Nanobody design against a GFA family protein

This site on a GFA family protein from Pseudomonadota poses a mixed chemical problem. Its strands present leucine, isoleucine and valine side chains, while the adjoining loops and helix offer acidic groups and exposed backbone. A binder has to cover the greasy surface without stranding the polar atoms around it. All structures and binding changes here are predictions from a computational model, not measurements.

Target sequence: MRIAQCRCGAVSVQCAKEPVGVSVCHCLACQQRTGSVLAAQARFEEGSILISGQTNSYIRAADSGARVLYLFCPRCADTIAYVNEREPDLVAIPLGAFADPHFPAPTVSSYEHRAHSWVLVAGLGETIAPEGLKDDVAGT

Starting nanobody, the first baseline: EVQLVESGGGLVQAGGSLRLSCAASGSLDNINRMGWYRQAPGKQRVVVASINPFGNTDYSNSVKGRFTISRDNAKNTVYLQMNSLKPEDTAVYYCWLYDFAQNNYWGQGTQVTVSS

Predicted structure:
């Protein structure tokens, strides 16, 4: 059982299973969205998570035509979950929402050609070259 | 709390049309899928159609091409346009809502009767 929360605690996510994937994305859209130098997220089967508390939502269209639903806390503005239209059975949770430095490390990295040169992600065994928008959740 | 209010059922001759509506109210920000199930006399409740937050639809094979589900996110309302109705479509139709907390909400049902 893993638990993620927004900073104010009004919205939480219980994760009954291990993530099906953990990834980072360096694309500029993810940098703008997070206000940071990358996005890091864990993907879970939708049926294995339980979101508690009221969220607001926002849908953003990607250049590919795929859309991403963002669920965020209306009180503290933290994004708690997002769903890619092309992967509707998966829910992505921002890695930082677990507040756990022992959370499983990313095994996938996308859009590395957009990374800041001083940002290194240790321990990655595999990288994914961008072939269009294969990781729309991370690349949006 | 979430409340579902259904309307639009009734009696119609085979080949006719009906439009069902379901308005959802309450705390609605965690909504995932909405849809319609039906239960014929002596049968189990089965899915008819569903629609996700993006507007992508899924239909049972028995209604494909005849029924159209749609959703108005601003009004939190789901619709079922039922065309080319058959006596086999006679059932109680239930509005259904599924949220991201794994809760299922059901309306009270509206009777649809298709006479031959």
């Amino acid at each position: 059982m893993r638990i993620a929360q927004c900073r104010c605690g009004a919205v939480s996510v219980q994760c009954a299973k291990e993530p099906v994937g953990v990834s980072v994305c360096h694309c500029l859209a993810c940098q703008q969205r997070t206000g940071s130098v990358l996005a890091a997220q864990a993907r879970f089967e939708e049926g294995s998570i339980l979101i508690s508390g009221q969220t607001n939502s926002y849908i953003r269209a990607a250049d590919s035509g795929a859309r991403v639903l963002y669920l965020f806390c209306p009180r503290c503005a933290d994004t708690i979950a997002y769903v890619n239209e092309r992967e509707p059975d998966l829910v992505a949770i921002p890695l930082g929402a677990f507040a756990d430095p022992h959370f499983p490390a990313p095994t996938v990295s996308s859009y590395e050609h957009r990374a800041h040169s001083w940002v290194l992600v240790a321990g990655l065994g595999e990288t994914i070259a961008p072939e269009g928008l294969k990781d729309d959740v991370a690349g949006t | 709390e979430v409340q579902l209010v259904e309307s639009g059922g009734g009696l119609v001759q085979a080949g006719g049309s009906l439009r069902l509506s379901c308005a959802a109210s309450g705390s609605l920000d965690n909504i995932n899928r909405m849809g319609w199930y039906r239960q014929a006399p002596g049968k189990q409740r089965v899915v008819v159609a569903s629609i996700n937050p993006f507007g992508n639809t899924d239909y049972s094979n028995s209604v494909k091409g005849r029924f159209t589900i749609s959703r108005d996110n601003a009004k939190n309302t789901v619709y079922l346009q039922m065309n080319s109705l058959k006596p086999e479509d006679t059932a109680v139709y239930y509005c259904w809502l599924y949220d991201f907390a794994q809760n299922n909400y059901w309306g009270q049902g509206t009777q649809v009767t298709v006479s031959s």

Numbering is sequential along each chain and follows no antibody scheme. Each design makes one swap in the binder and is compared with the baseline, the best design so far.

Design 1. With Asn30Leu in CDR1, the complex is predicted to be much less stable. Asn30 hydrogen-bonds to the target's Thr55 and the backbone of its Gly53. Leucine is similar in size but cannot make these bonds, which may be why the model cannot place the variant reliably. The baseline stands.

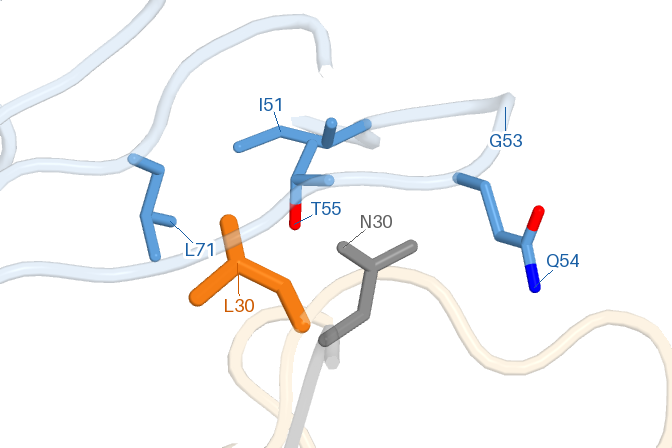
Asn30Leu near target Gly53, Gln54 and Thr55, with the old side chain gray, the new one orange and target residues blue. Here and below, any dashes link polar atoms that lie close in one sampled model; the text follows the consensus of the predictions, so the two can differ.

Design 2. Against the baseline, Tyr98Asn in CDR3 is predicted to bind worse. Tyr98 both lies against the target's Glu46 and hydrogen-bonds to it. Asparagine is still polar but probably too short to do the same, although the variant's pose is too uncertain to confirm this. Tyr98 stays.

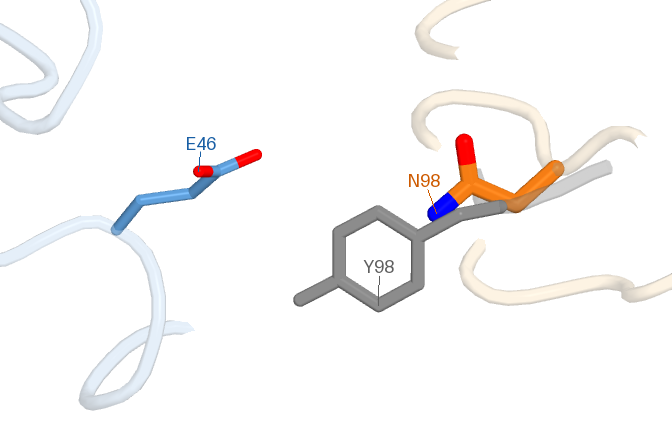
Tyr98Asn beside target Glu46.

Design 3. The Asn32Tyr variant, altered in CDR1, is the stronger predicted binder. Asn32 hydrogen-bonds to the target's Glu46. Tyrosine instead rests against the target's Glu46 and Leu69 and hydrogen-bonds to its Pro88 backbone, so a ring with a polar tip seems to suit this mixed surface. The binder's Arg33 also gains a salt bridge to target Asp89, while its Pro53 loses contact with target Leu69 and its Asn56 loses a bond to target Glu85. This becomes the baseline.

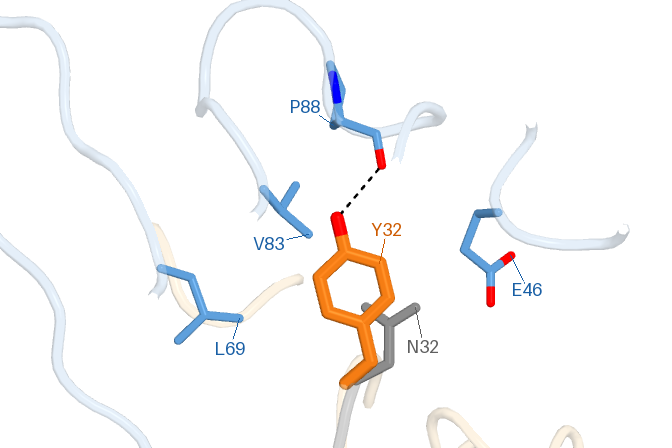
Asn32Tyr among target Glu46, Leu69 and Pro88.

Design 4. As a result of Ala101Met in CDR3, predicted affinity decreases. Alanine only grazes the target's Leu50 and Ile51, and methionine does little more, also brushing its Gly53. The binder's Arg33 gains a salt bridge to target Glu46 and its Gln102 meets target Leu50, but its Tyr98 loses both packing and hydrogen bonding with Glu46. The extra bulk appears to disturb neighbors without finding a pocket. Ala101 stays.

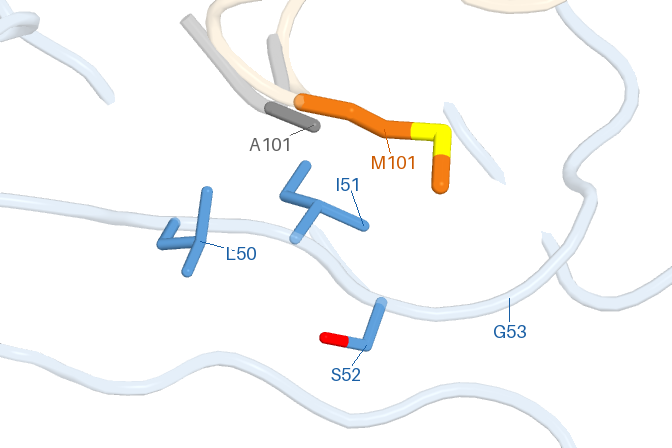
Ala101Met near target Leu50, Ile51 and Gly53.

Design 5. Think of Asn30Tyr as a large downgrade to predicted binding. In this baseline, Asn30 hydrogen-bonds with the target's Gly53 and Thr55, including the backbone of both. The variant has no trustworthy pose. Tyrosine can form hydrogen bonds, but its hydroxyl probably sits too far out to replace the compact amide. The swap is dropped.

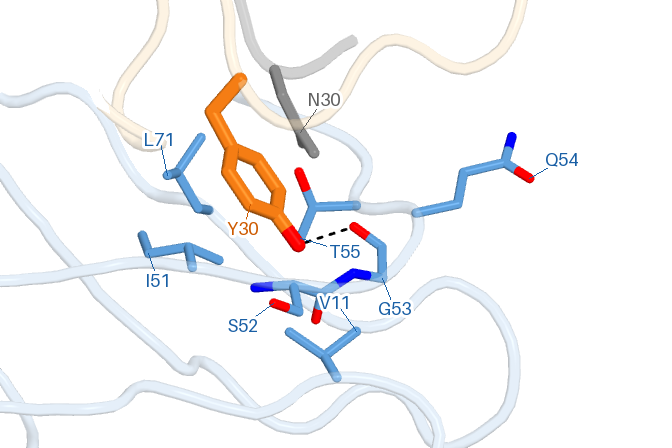
Asn30Tyr near target Gly53, Gln54 and Thr55.

Design 6. If the binder acquires Gln102Leu in CDR3, the modelled complex is far less stable. Gln102 lies against the target's Gly47 and hydrogen-bonds to the backbone of its Gly47 and Ile49. Leucine offers those backbone groups no side-chain partner, a plausible reason that no dependable pose emerges. The baseline is unchanged.

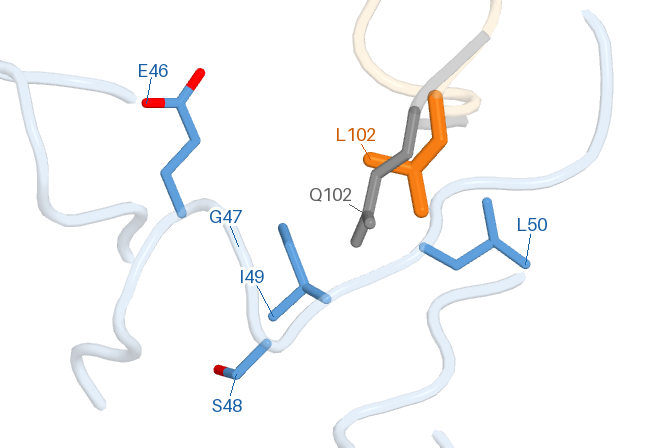
Gln102Leu beside target Glu46, Gly47 and Ile49.

Design 7. Relative to the baseline, Gln102Trp is computed to bind far worse. The variant cannot be placed with confidence, so its contacts are unknown. Tryptophan has a hydrogen-bond donor, but its rigid ring presumably cannot meet the target's Gly47 and Ile49 backbone as a flexible amide does. Gln102 stays.

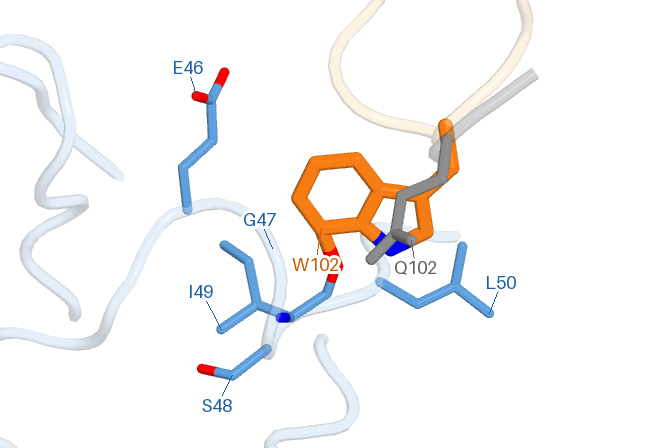
Gln102Trp beside target Glu46, Gly47 and Ile49.

Design 8. The Asp29Ile variant, altered in CDR1, is predicted to be a much weaker binder. Asp29 rests against the target's Thr55, in a polar loop. A branched hydrocarbon may fit poorly there, though without a reliable pose the contacts cannot settle the cause. The swap is dropped.

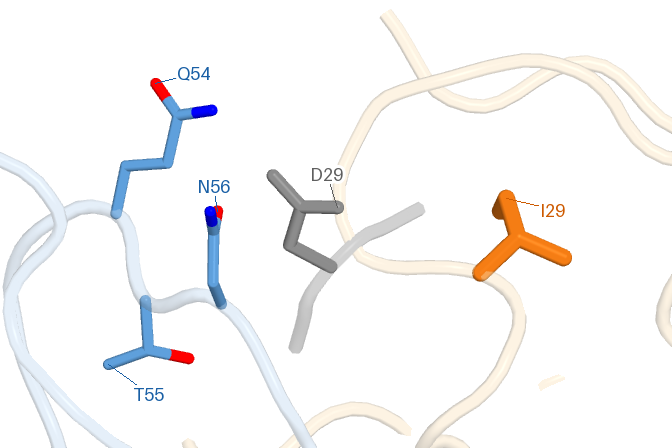
Asp29Ile laid onto the earlier design's pose, near target Gln54, Thr55 and Asn56.

Design 9. With Phe100Gln in CDR3, predicted affinity falls sharply. Phe100 sits against the target's Ile51, Leu69, Leu71 and Val83, and its backbone hydrogen-bonds to that of Ile51. The variant's placement is uncertain, but a polar amide is probably a poor substitute for a broad ring on this hydrophobic patch. Phe100 stays.

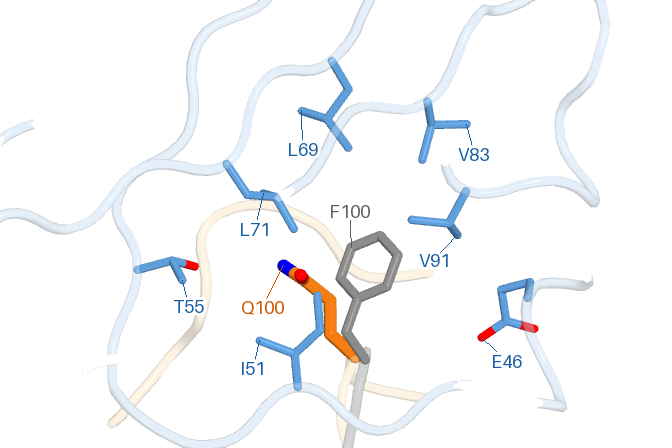
Phe100Gln laid onto the earlier design's pose, among target Ile51, Leu69, Leu71 and Val83.

Design 10. Asp29Ser is an upgrade to predicted binding. Where aspartate only leans on the target's Thr55, serine hydrogen-bonds to that residue's backbone and lies against target Gln54. The binder's Pro53 regains target Leu69, and its Ala101 settles against target Leu50. Given the isoleucine result, the benefit seems to come from a small polar group rather than simply from losing the charge. This is the new baseline, carrying Ser29 and Tyr32.

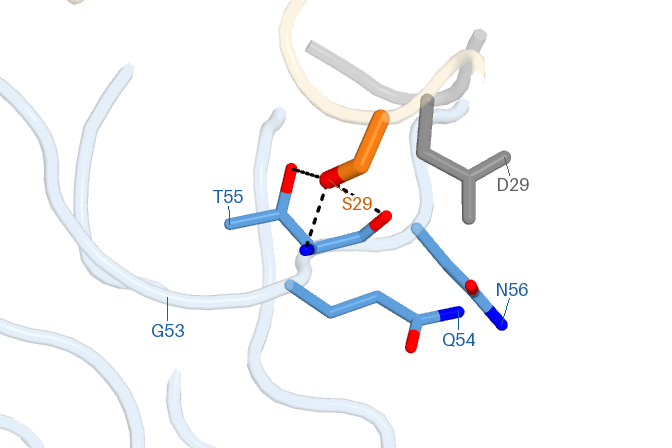
Asp29Ser beside target Gln54 and Thr55.

Design 11. Assuming this baseline acquires Ala101Met, the complex is expected to be much less stable. Ala101 now has a firm contact with the target's Leu50, whereas methionine only skims the target's Leu50, Ile51, Gly53 and Gln54. The binder's Gln102 picks up Leu50, but its Phe100 loses target Val91. Again the longer side chain seems to unsettle the loop for little return, and alanine is kept.

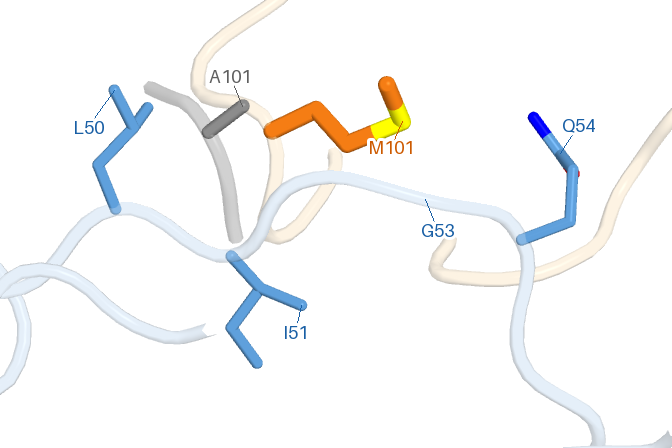
Ala101Met near target Leu50, Ile51, Gly53 and Gln54.

Design 12. Compared with the baseline, Tyr32Gly gives far worse predicted binding. Glycine has no side chain to cover the target's Glu46 and Leu69 or reach its Pro88 backbone, and it may also loosen CDR1. The model finds no convincing pose. Tyr32 stays.

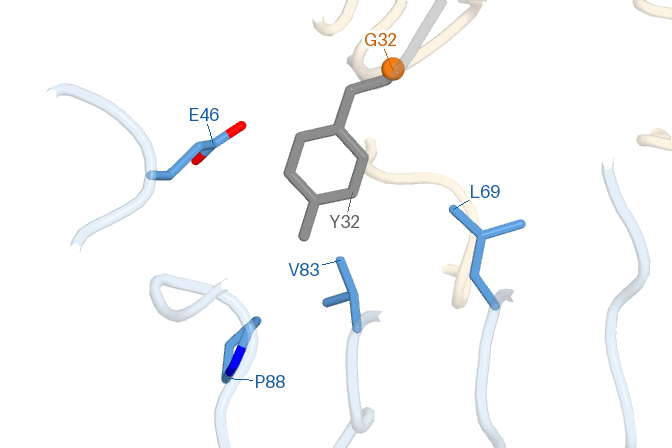
Tyr32Gly among target Glu46, Leu69 and Pro88.

Design 13. The Phe100Leu variant is by far the weaker binder in the prediction. Leucine keeps contact with the target's Glu46 and Ile51 but loses its Leu69, Leu71, Val83 and Val91, along with the backbone bond to Ile51. The binder's Phe54 also leaves target Ile59, and its Ala101 leaves target Leu50. Taken with the glutamine result, this suggests that the patch needs the ring's size and shape as well as its hydrophobicity. The baseline stands.

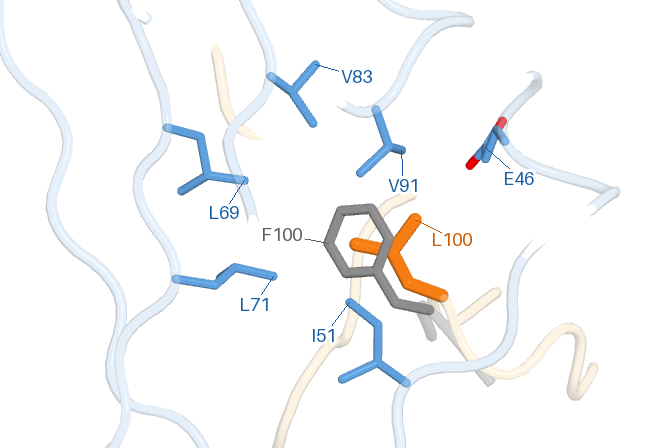
Phe100Leu among target Ile51, Leu69, Leu71, Val83 and Val91.

Design 14. As a result of Phe54Trp in CDR2, computed affinity increases. Like phenylalanine, tryptophan lies against the target's Ile59, Arg67, Leu69, Val83, Asn84 and Glu85 and keeps a backbone hydrogen bond to Arg67, though it gives up target Val68. The binder's Asn56 regains its bond to target Glu85, and its Gln102 trades a bond to the target's Gly47 backbone for bonds to target Glu46. The binder's Tyr32 loses target Leu69. The larger ring reaches no new residue, so the gain may reflect a better fit or these shifts elsewhere. This becomes the baseline.

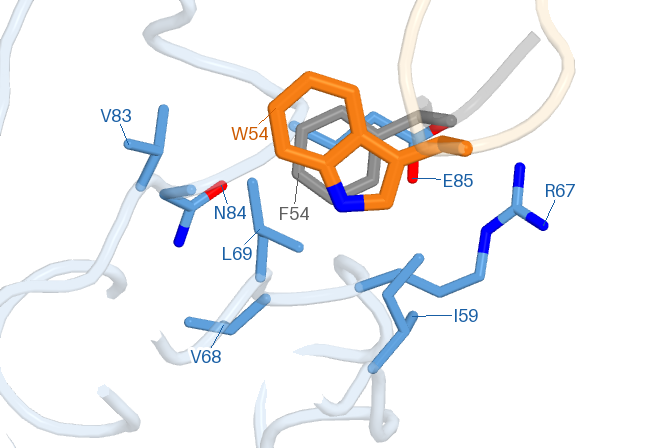
Phe54Trp among target Ile59, Arg67, Leu69, Val83 and Glu85.

Design 15. On this baseline, Asn30Tyr is a steep downgrade to predicted binding. Asn30 nestles against the target's Thr55 and hydrogen-bonds to it and to the target's Gly53 backbone. Tyrosine again leaves the pose in doubt. Together with the leucine result, this points to a need for a side chain that is both short and polar. Asn30 stays.

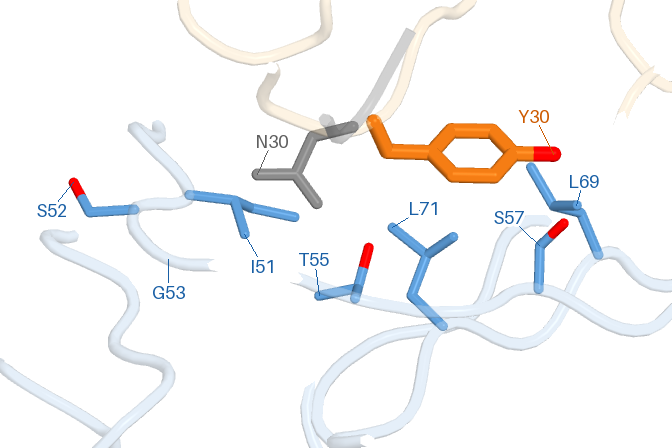
Asn30Tyr laid onto the earlier design's pose, near target Gly53 and Thr55.

Design 14 is the best overall, combining Asp29Ser, Asn32Tyr and Phe54Trp. It is predicted to bind far better than the starting nanobody, and its modelled interface is moderately confident.

Final sequence: EVQLVESGGGLVQAGGSLRLSCAASGSLSNIYRMGWYRQAPGKQRVVVASINPWGNTDYSNSVKGRFTISRDNAKNTVYLQMNSLKPEDTAVYYCWLYDFAQNNYWGQGTQVTVSS

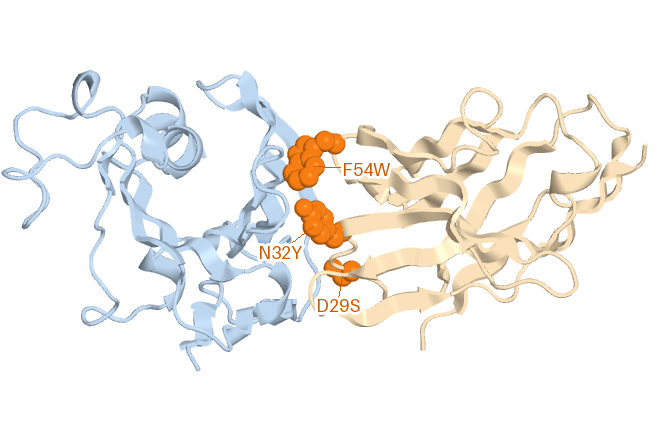
The final complex, with the target pale blue, the binder pale orange and the side chains that differ from the start as orange spheres.

The predictions favor broad aromatic side chains over this target's hydrophobic strands. The binder's Phe100 covers the target's Ile51, Leu69, Leu71, Val83 and Val91, and its Trp54 covers the neighboring surface around target Ile59 and Arg67. Beside target Glu46, they favor tyrosine at binder positions 32 and 98, where it both packs and hydrogen-bonds.

Along the polar edges, they favor side chains that can bond to exposed backbone: the binder's Ser29 and Asn30 at the target's Gly53 to Thr55 loop, and its Gln102 at target Glu46 and Ile49. Binder position 101 does better as alanine than as methionine. The changes to avoid, by these predictions, are greasy or bulky replacements at binder positions 29, 30 and 102, and giving up the rings at 32, 98 and 100.